Researcher: The target is a type III effector from Gammaproteobacteria: MNATDATSDTAALTEESLLQLLETRPNEVEFEQVMAIIDAHYDYTPTRFINGVKGDQVINAAGENEGSCRIFAFAQRHELNTARTLACFGRFYRDDVLDQLNGKNHPNIRVFMRHGWAGIQFDGNPLTPRKLH

The starting nanobody, numbered sequentially along its chain, is: QVQLVESGGGLVQAGGSLRLSCAASGRISSDYLMGWFRQAPGKERESVAAINLVDDTTHYADSVKGRFTISRDNSKNTVYLQMNSLKPEDTAVYYCAALNLSGPGSPEAYIYWGQGTQVTVSS

Folding the sequences together gives this model.
């Protein structure tokens, strides 16, 4: 009975296959896929984080911008560069931001484009690997 | 260090077409976006189109979708903006830009600009 196991459909996307997709076809990555992989593999803890540098930064309280918190922590763990990390935001990056590069929405995405990893500071550890049996 | 030189601007009747070119010198990696911005007199500069160099996917402002096409040549050193069905509202100085997404270390070098090329669409 293998037609419905974890290898058959959307549930077949693994952490490793998501990382491969980010490397080879980043424009096919959807935000919801990234959220699903993070939720399947990690326990999330709301965590304060800073994105950017003094004068050009977003300060995110614990519990704010939790998609960004998850993505930056996931991408940091896997040592994704700026471009691959941005791809994790899916259409929020590809459409909302890239169609309006001088826009003001999605400030965590836009500030990260400018400052990359040098600007990211977490007060704790948002993602703890979940043990699977 | 990246330098960008635009060409192809000019005067055109409404409904006409123009093709802008942007030649890049210096190294552009797959971690860059390249794109076109425009600025009309008395208005803020706005983004028009972008191409993501990792996979050549393209992005467009709503005001130009279906009319403008961004592309690049086989050498990948020249980016084009094909502008069709031009309207008087498209009148602006058009700037090529290269956005550096390679990560930490160069906030002042996040974006490189060309000199601009004038596009004027007469009614």
């Amino acid at each position: 009975m293998n037609a419905t196991d974890a290898t058959s459909d959307t549930a077949a996307l693994t952490e490793e296959s998501l990382l491969q997709l980010l490397e080879t076809r980043p424009n096919e990555v959807e935000f919801e896929q990234v959220m699903a992989i993070i939720d399947a593999h990690y326990d999330y803890t709301p965590t304060r984080f800073i994105n950017g540098v003094k004068g050009d930064q977003v300060i995110n309280a614990a519990g704010e911008n939790e998609g960004s918190c998850r993505i930056f922590a996931f991408a940091q763990r896997h040592e994704l560069n700026t471009a691959r990390t941005l791809a994790c935001f899916g259409r929020f990056y590809r459409d909302d931001v890239l169609d309006q590069l001088n826009g003001k929405n999605h400030p965590n995405i836009r500030v990260f484009m400018r400052h990359g990893w040098a600007g990211i500071q977490f007060d704790g550890n948002p993602l703890t690997p979940r043990k699977l049996h | 260090q990246v330098q960008l030189v635009e060409s192809g601007g000019g005067l055109v009747q409404a409904g006409g077409s123009l093709r802008l070119s942007c030649a890049a010198s210096g190294r552009i990696s797959s971690d860059y976006l390249m794109g076109w911005f425009r600025q009309a007199p008395g208005k803020e500069r706005e983004s028009v189109a972008a191409i993501n160099l990792v996979d050549d996917t393209t992005h467009y402002a709503d005001s130009v979708k279906g009319r403008f096409t961004i592309s690049r040549d086989n050498s990948k050193n020249t980016v084009y903006l094909q502008m069709n069905s031009l309207k008087p509202e498209d009148t602006a100085v058009y700037y090529c830009a290269a956005l550096n997404l390679s990560g930490p270390g160069s906030p002042e070098a996040y974006i490189y600009w060309g000199q601009g090329t004038q596009v004027t669409v007469s009614s």

Modeller: All structures and binding effects here are computed predictions, not experimental measurements.

Researcher: The first design changes the nanobody's leucine 101 to phenylalanine and tyrosine 110 to lysine, both in CDR3. Leu101 rests against target Thr82 and Leu86, and Tyr110 against target Met113 and Arg114. What happens?

Modeller: It scores far below the starting nanobody, which remains the current lead. No reliable binding arrangement emerges. Replacing an aromatic ring with a positive charge near Arg114 may be unfavorable, but the two mutations cannot be separated here.

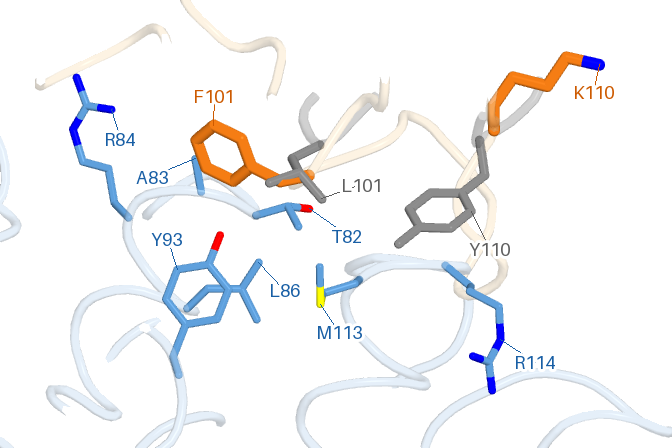
Leucine 101 to phenylalanine and tyrosine 110 to lysine, overlaid on the earlier pose, with old side chains gray, new ones orange and target residues, including Thr82, Leu86, Met113 and Arg114, blue. Throughout, dashed lines are the polar contacts of just the one model drawn; some don't hold up in repeat predictions, and the text doesn't count them.

Researcher: What about threonine 57 to serine in CDR2? Thr57 has no consistent contact with the target.

Modeller: Predicted affinity is essentially unchanged, so the current lead stays. Serine finds no steady partner either, suggesting that the lost methyl group matters little.

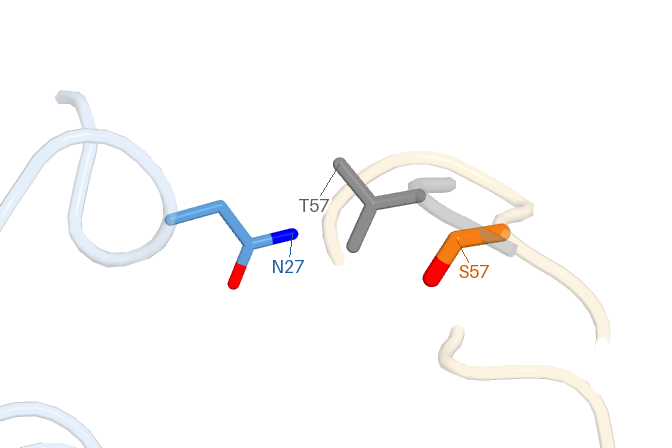
Threonine 57 to serine, with target Asn27.

Researcher: Ser106 in CDR3 also lacks a steady partner. How does serine 106 to glycine fare?

Modeller: It is expected to enhance affinity and becomes the current lead. Gly106 forms a backbone-to-backbone hydrogen bond with target His115. Glycine permits backbone angles that other residues disfavor, which may let the loop settle against the target.

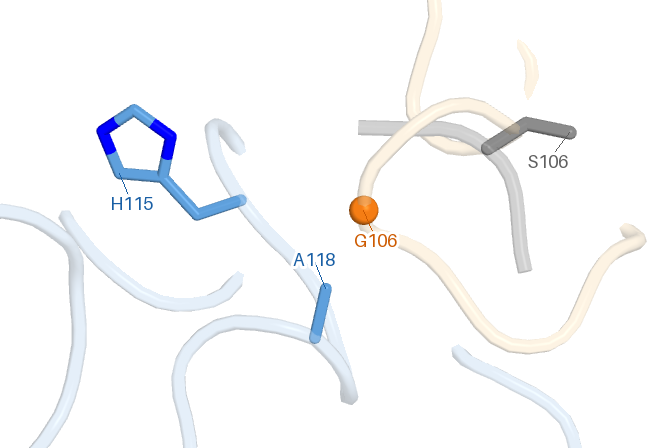
Serine 106 to glycine near target His115 and Ala118, with the old binder overlaid on the new pose.

Researcher: Next come leucine 33 to threonine in CDR1 and proline 104 to isoleucine in CDR3. Leu33 grazes target Leu98 and Met113, while the Pro104 backbone hydrogen-bonds to that of target Trp117.

Modeller: The pair is expected to reduce affinity greatly and is dropped. The nanobody cannot be placed with confidence. Less hydrophobic surface at 33 or an altered loop shape at 104 could be responsible.

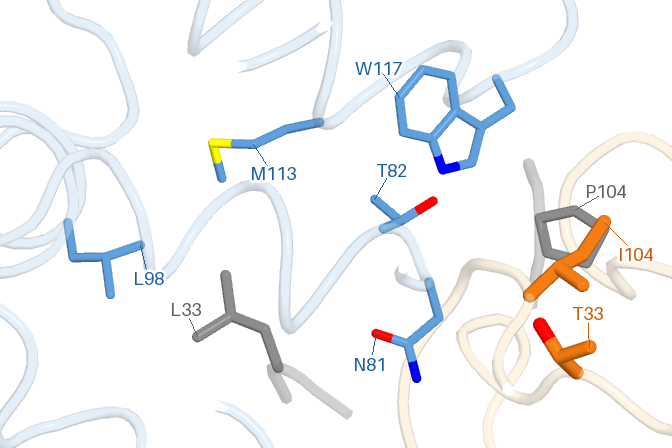
Proline 104 to isoleucine and leucine 33 to threonine, with target Leu98, Met113 and Trp117.

Researcher: And aspartate 31 to methionine in CDR1? Asp31 hydrogen-bonds to target Asn81, lies against Ala83 and forms a salt bridge with Arg84.

Modeller: This design is predicted to bind more weakly and is not kept. Met31 holds no steady contact, and the nanobody shifts. New contacts, including its Tyr32 against target Ala83, come with losses, including its His59 bond to target Asp99. Neutral methionine cannot replace a carboxylate's pairing with arginine, which probably explains the decline.

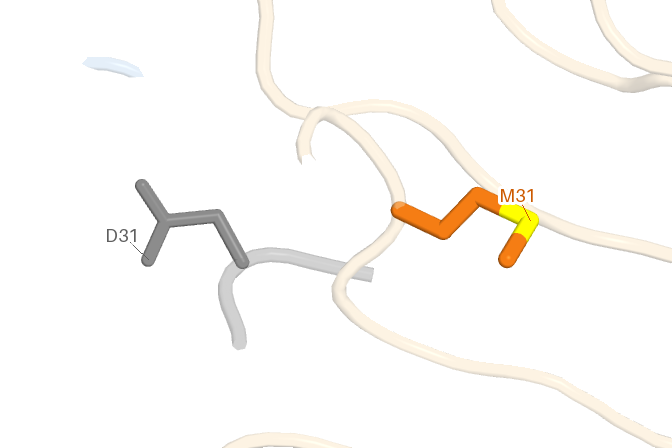
Aspartate 31 to methionine, with the old binder overlaid on the new pose.

Researcher: Suppose aspartate 31 to serine comes with asparagine 52 to lysine and leucine 101 to asparagine. Asp31 has those same partners, and Asn52 in CDR2 brushes target Leu98. The nanobody's Leu101 sits against target Thr82, Ala83 and Leu86, sharing a backbone hydrogen bond with Ala83.

Modeller: That scores far below the current lead and is discarded. Its placement is too uncertain to read contacts from. Losing both the charge at 31 and the hydrophobic side chain at 101 is a plausible cause, though the lysine may contribute.

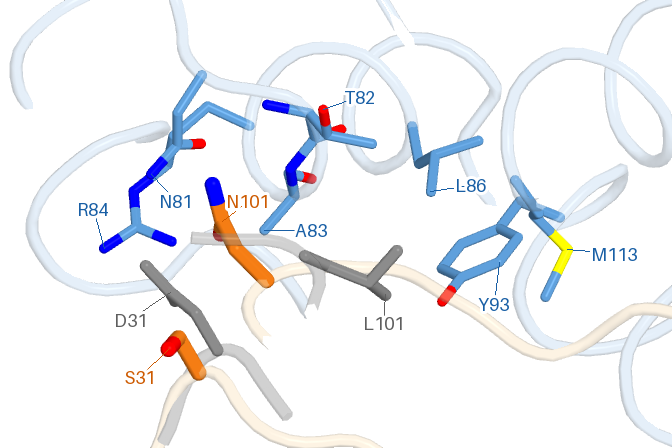
Leucine 101 to asparagine and aspartate 31 to serine, overlaid on the earlier pose near target Asn81, Ala83, Arg84 and Leu86.

Researcher: What about leucine 101 to phenylalanine, proline 104 to glycine and glycine 105 to proline? Leu101 has the contacts just described, Pro104 bonds to the target's Trp117 backbone, and Gly105 skims target Thr82 and His115 through Ala118.

Modeller: The design is predicted to bind more tightly, and all three mutations carry forward. Phe101 keeps leucine's contacts, reaches target Met113 and adds a backbone bond with Thr82. Gly104 only grazes Trp117, and Pro105 has no steady partner. The nanobody's Tyr110 gains hydrogen bonds to the backbone of target Phe112 and Met113, while its Val54, His59 and Leu99 lose contacts.

The larger ring may fill the hydrophobic patch better, though credit belongs to the set. Since phenylalanine can fit here, Lys110 becomes the likelier culprit in the first design.

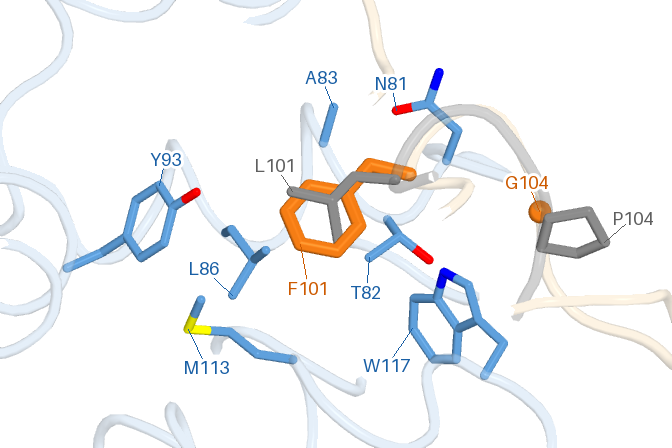
Leucine 101 to phenylalanine and proline 104 to glycine, with target Thr82, Ala83, Leu86, Met113 and Trp117.

Researcher: From there, take phenylalanine 101 to aspartate, on that hydrophobic patch, and proline 105 to isoleucine, at the position without a partner.

Modeller: It is predicted to bind far more weakly, so the current lead stands. The nanobody shifts, Asp101 merely brushes target Asn81 and Thr82, and Ile105 finds no lasting contact. The nanobody's Asp31 and Tyr110 also lose interactions. A short, charged side chain probably suits the Leu86 and Met113 surface poorly, although removing proline may also matter.

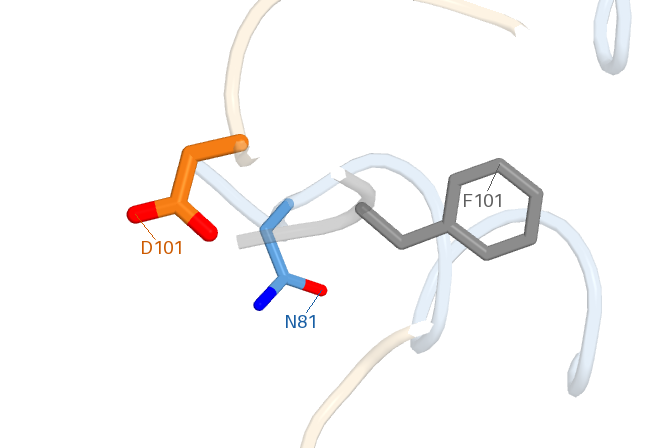
Phenylalanine 101 to aspartate near target Asn81, with the old binder overlaid on the new pose.

Researcher: Another CDR3 design combines leucine 99 to glutamate, glycine 103 to alanine and isoleucine 111 to asparagine. The old residues touch the target only lightly: Leu99 at Met113, Gly103 at Asn81, Thr82 and Trp117, and Ile111 at Arg114.

Modeller: It scores far below the current lead and is set aside. Ala103 hydrogen-bonds through its backbone to Thr82, Asn111 bonds to the Arg114 backbone, and Glu99 grazes Met113 and Arg114. Meanwhile, Asp31 loses its packing against target Ala83, and Tyr110 its bond to target Phe112. These mixed changes do not explain so large a drop.

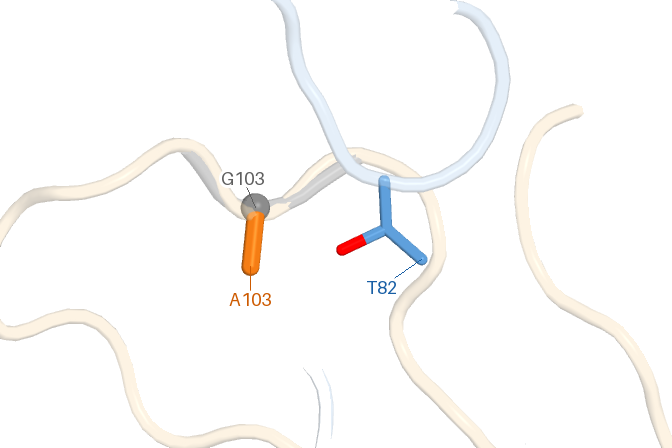
Glycine 103 to alanine, with target Thr82.

Researcher: How about glycine 103 to tyrosine, glycine 104 to threonine and tyrosine 110 to lysine? Both glycines skim target Trp117. Tyr110 lies against target Thr82 and Met113 through Gly116, and bonds to the Phe112 and Met113 backbone.

Modeller: Together they are expected to reduce affinity sharply, and none is kept. No dependable complex emerges, as in the earlier design with Lys110. That casts further suspicion on lysine, but bulkier replacements for the glycines could also distort the loop.

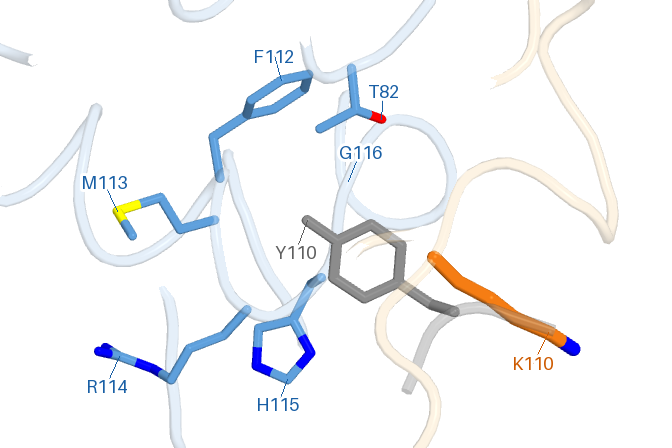
Tyrosine 110 to lysine, with target Thr82 and Phe112 through Gly116.

Researcher: Next are proline 107 to glycine and glutamate 108 to lysine. Neither old CDR3 residue contacts the target consistently.

Modeller: This scores above the current lead and replaces it. Gly107 makes a backbone-to-backbone hydrogen bond with target Ala118, and Lys108 rests against that alanine. The nanobody's Ala109 meets target His115 and its His59 regains target Asp99, although Tyr110 loses its Thr82 contact and its bonds to Phe112 and Met113. Removing proline frees the backbone and supplies an amide hydrogen, which may help, but the lysine's share is unresolved.

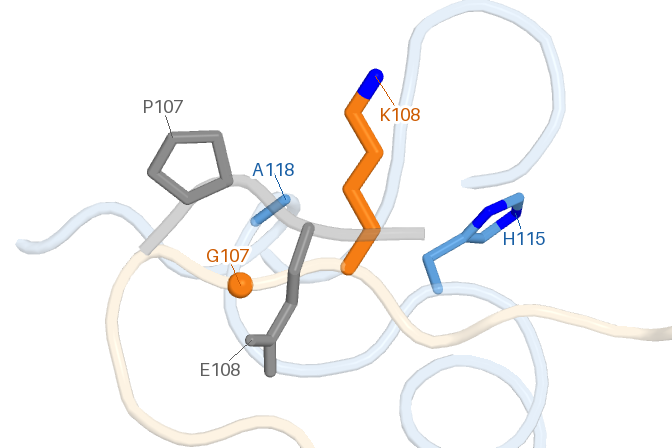
Proline 107 to glycine and glutamate 108 to lysine, with target His115 and Ala118.

Researcher: In CDR2, consider asparagine 52 to glutamine, aspartate 55 to lysine and histidine 59 to phenylalanine. Asn52 brushes target Tyr93 and Leu98, and Asp55 hydrogen-bonds to target Asn27. His59 lies against the target's Leu98 and Leu101, bonding to Asp99 and the Leu98 backbone.

Modeller: The design is predicted to bind much more weakly and is dropped. Its position on the target is uncertain. Phenylalanine cannot make histidine's side-chain hydrogen bonds, and lysine reverses the charge at 55, so disrupted polar contacts are a likely cause.

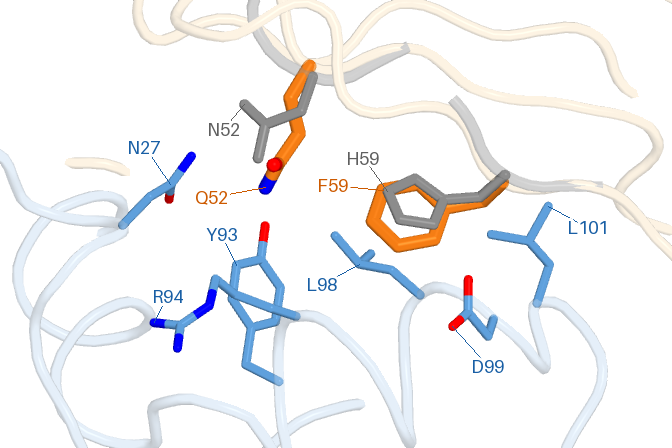
Histidine 59 to phenylalanine and asparagine 52 to glutamine, overlaid on the earlier pose near target Asn27, Leu98, Asp99 and Leu101.

Researcher: And asparagine 52 to glutamine alone, starting from those light contacts with Tyr93 and Leu98?

Modeller: It is expected to enhance affinity and joins the current lead. Gln52 hydrogen-bonds to target Asn27 and settles against Leu98, probably because the extra methylene extends its reach. The nanobody's Val54 regains target Pro26, while His59 loses its contact with target Leu101. The previous decline therefore seems to involve position 55, 59 or both.

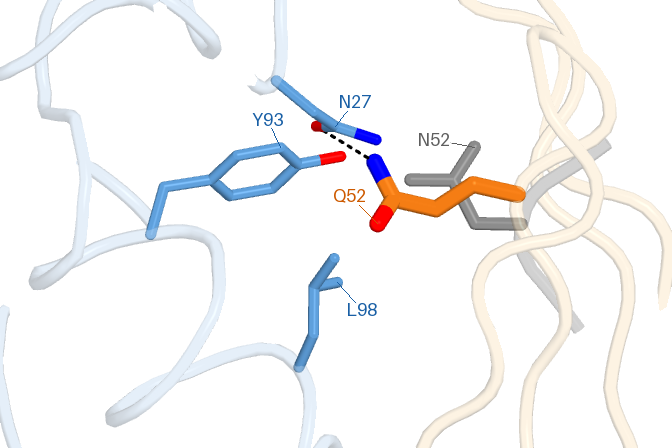
Asparagine 52 to glutamine, with target Asn27, Tyr93 and Leu98.

Researcher: What follows from phenylalanine 101 to serine, glycine 104 to glutamate and glycine 107 to serine? Phe101 covers target Thr82, Ala83, Leu86 and Met113. Gly104 skims target Leu80, Asn81 and Trp117, and Gly107 now shares backbone bonds with Trp117 and Ala118.

Modeller: It scores below the current lead, which stays. The backbone bonds at 101 and 107 survive and the nanobody's Leu99 gains contact with Met113, but Ser101 reaches neither Leu86 nor Met113. That lost packing may be the cost, although Glu104 also brings a negative charge near target Glu79.

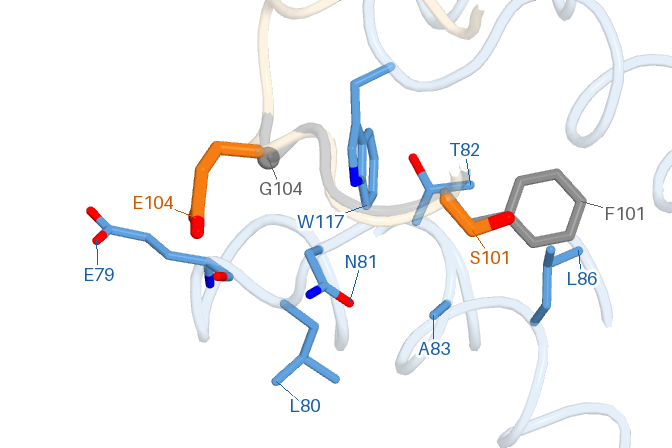
Phenylalanine 101 to serine and glycine 104 to glutamate, with target Glu79, Thr82, Ala83, Leu86 and Trp117.

Researcher: And valine 54 to isoleucine in CDR2, where valine rests on target Pro26?

Modeller: It scores about level with the current lead, so valine stays. Ile54 meets the same proline, and its extra carbon appears to add little.

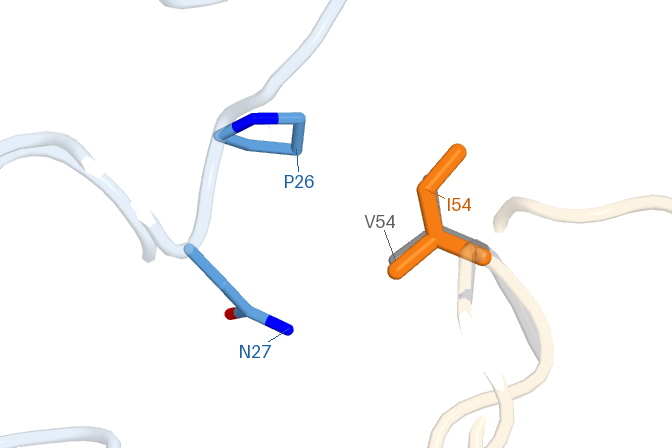
Valine 54 to isoleucine, with target Pro26 and Asn27.

Researcher: Which design is best overall?

Modeller: The one carrying Gln52, Phe101, Gly104, Pro105, Gly106, Gly107 and Lys108. It has a confidently modelled interface and is predicted to bind far more tightly than the start: QVQLVESGGGLVQAGGSLRLSCAASGRISSDYLMGWFRQAPGKERESVAAIQLVDDTTHYADSVKGRFTISRDNSKNTVYLQMNSLKPEDTAVYYCAALNFSGGPGGKAYIYWGQGTQVTVSS

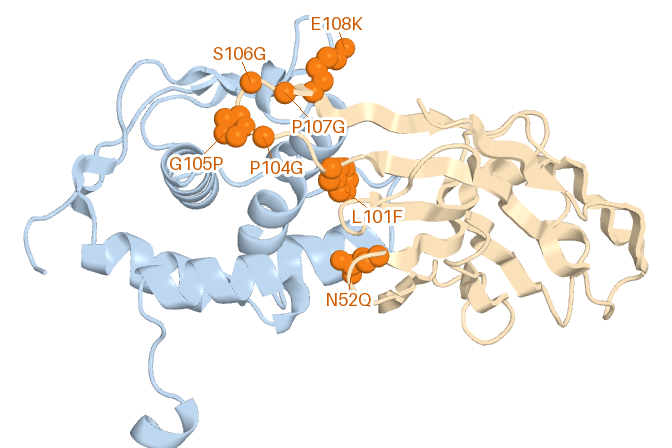
The whole final complex, with the target pale blue, the nanobody pale orange and side chains that differ from the start as orange spheres.

Researcher: What does this target want from a binder?

Modeller: The predictions favor a large hydrophobic residue at nanobody position 101, against target Leu86 and Met113, and aspartate at 31, paired with target Arg84. They also favor a glycine-rich CDR3 whose backbone bonds to target Thr82, His115, Trp117 and Ala118. In CDR2 they prefer hydrogen-bonding side chains, with Gln52 and Asp55 meeting target Asn27 and His59 meeting target Asp99. The nanobody's Leu33, Phe37 and Ser47 cover the target's Leu101.

They disfavor methionine at 31 and, on evidence from combined mutations, small polar or charged residues at 101, lysine in place of Tyr110, and lysine at 55 together with phenylalanine at 59.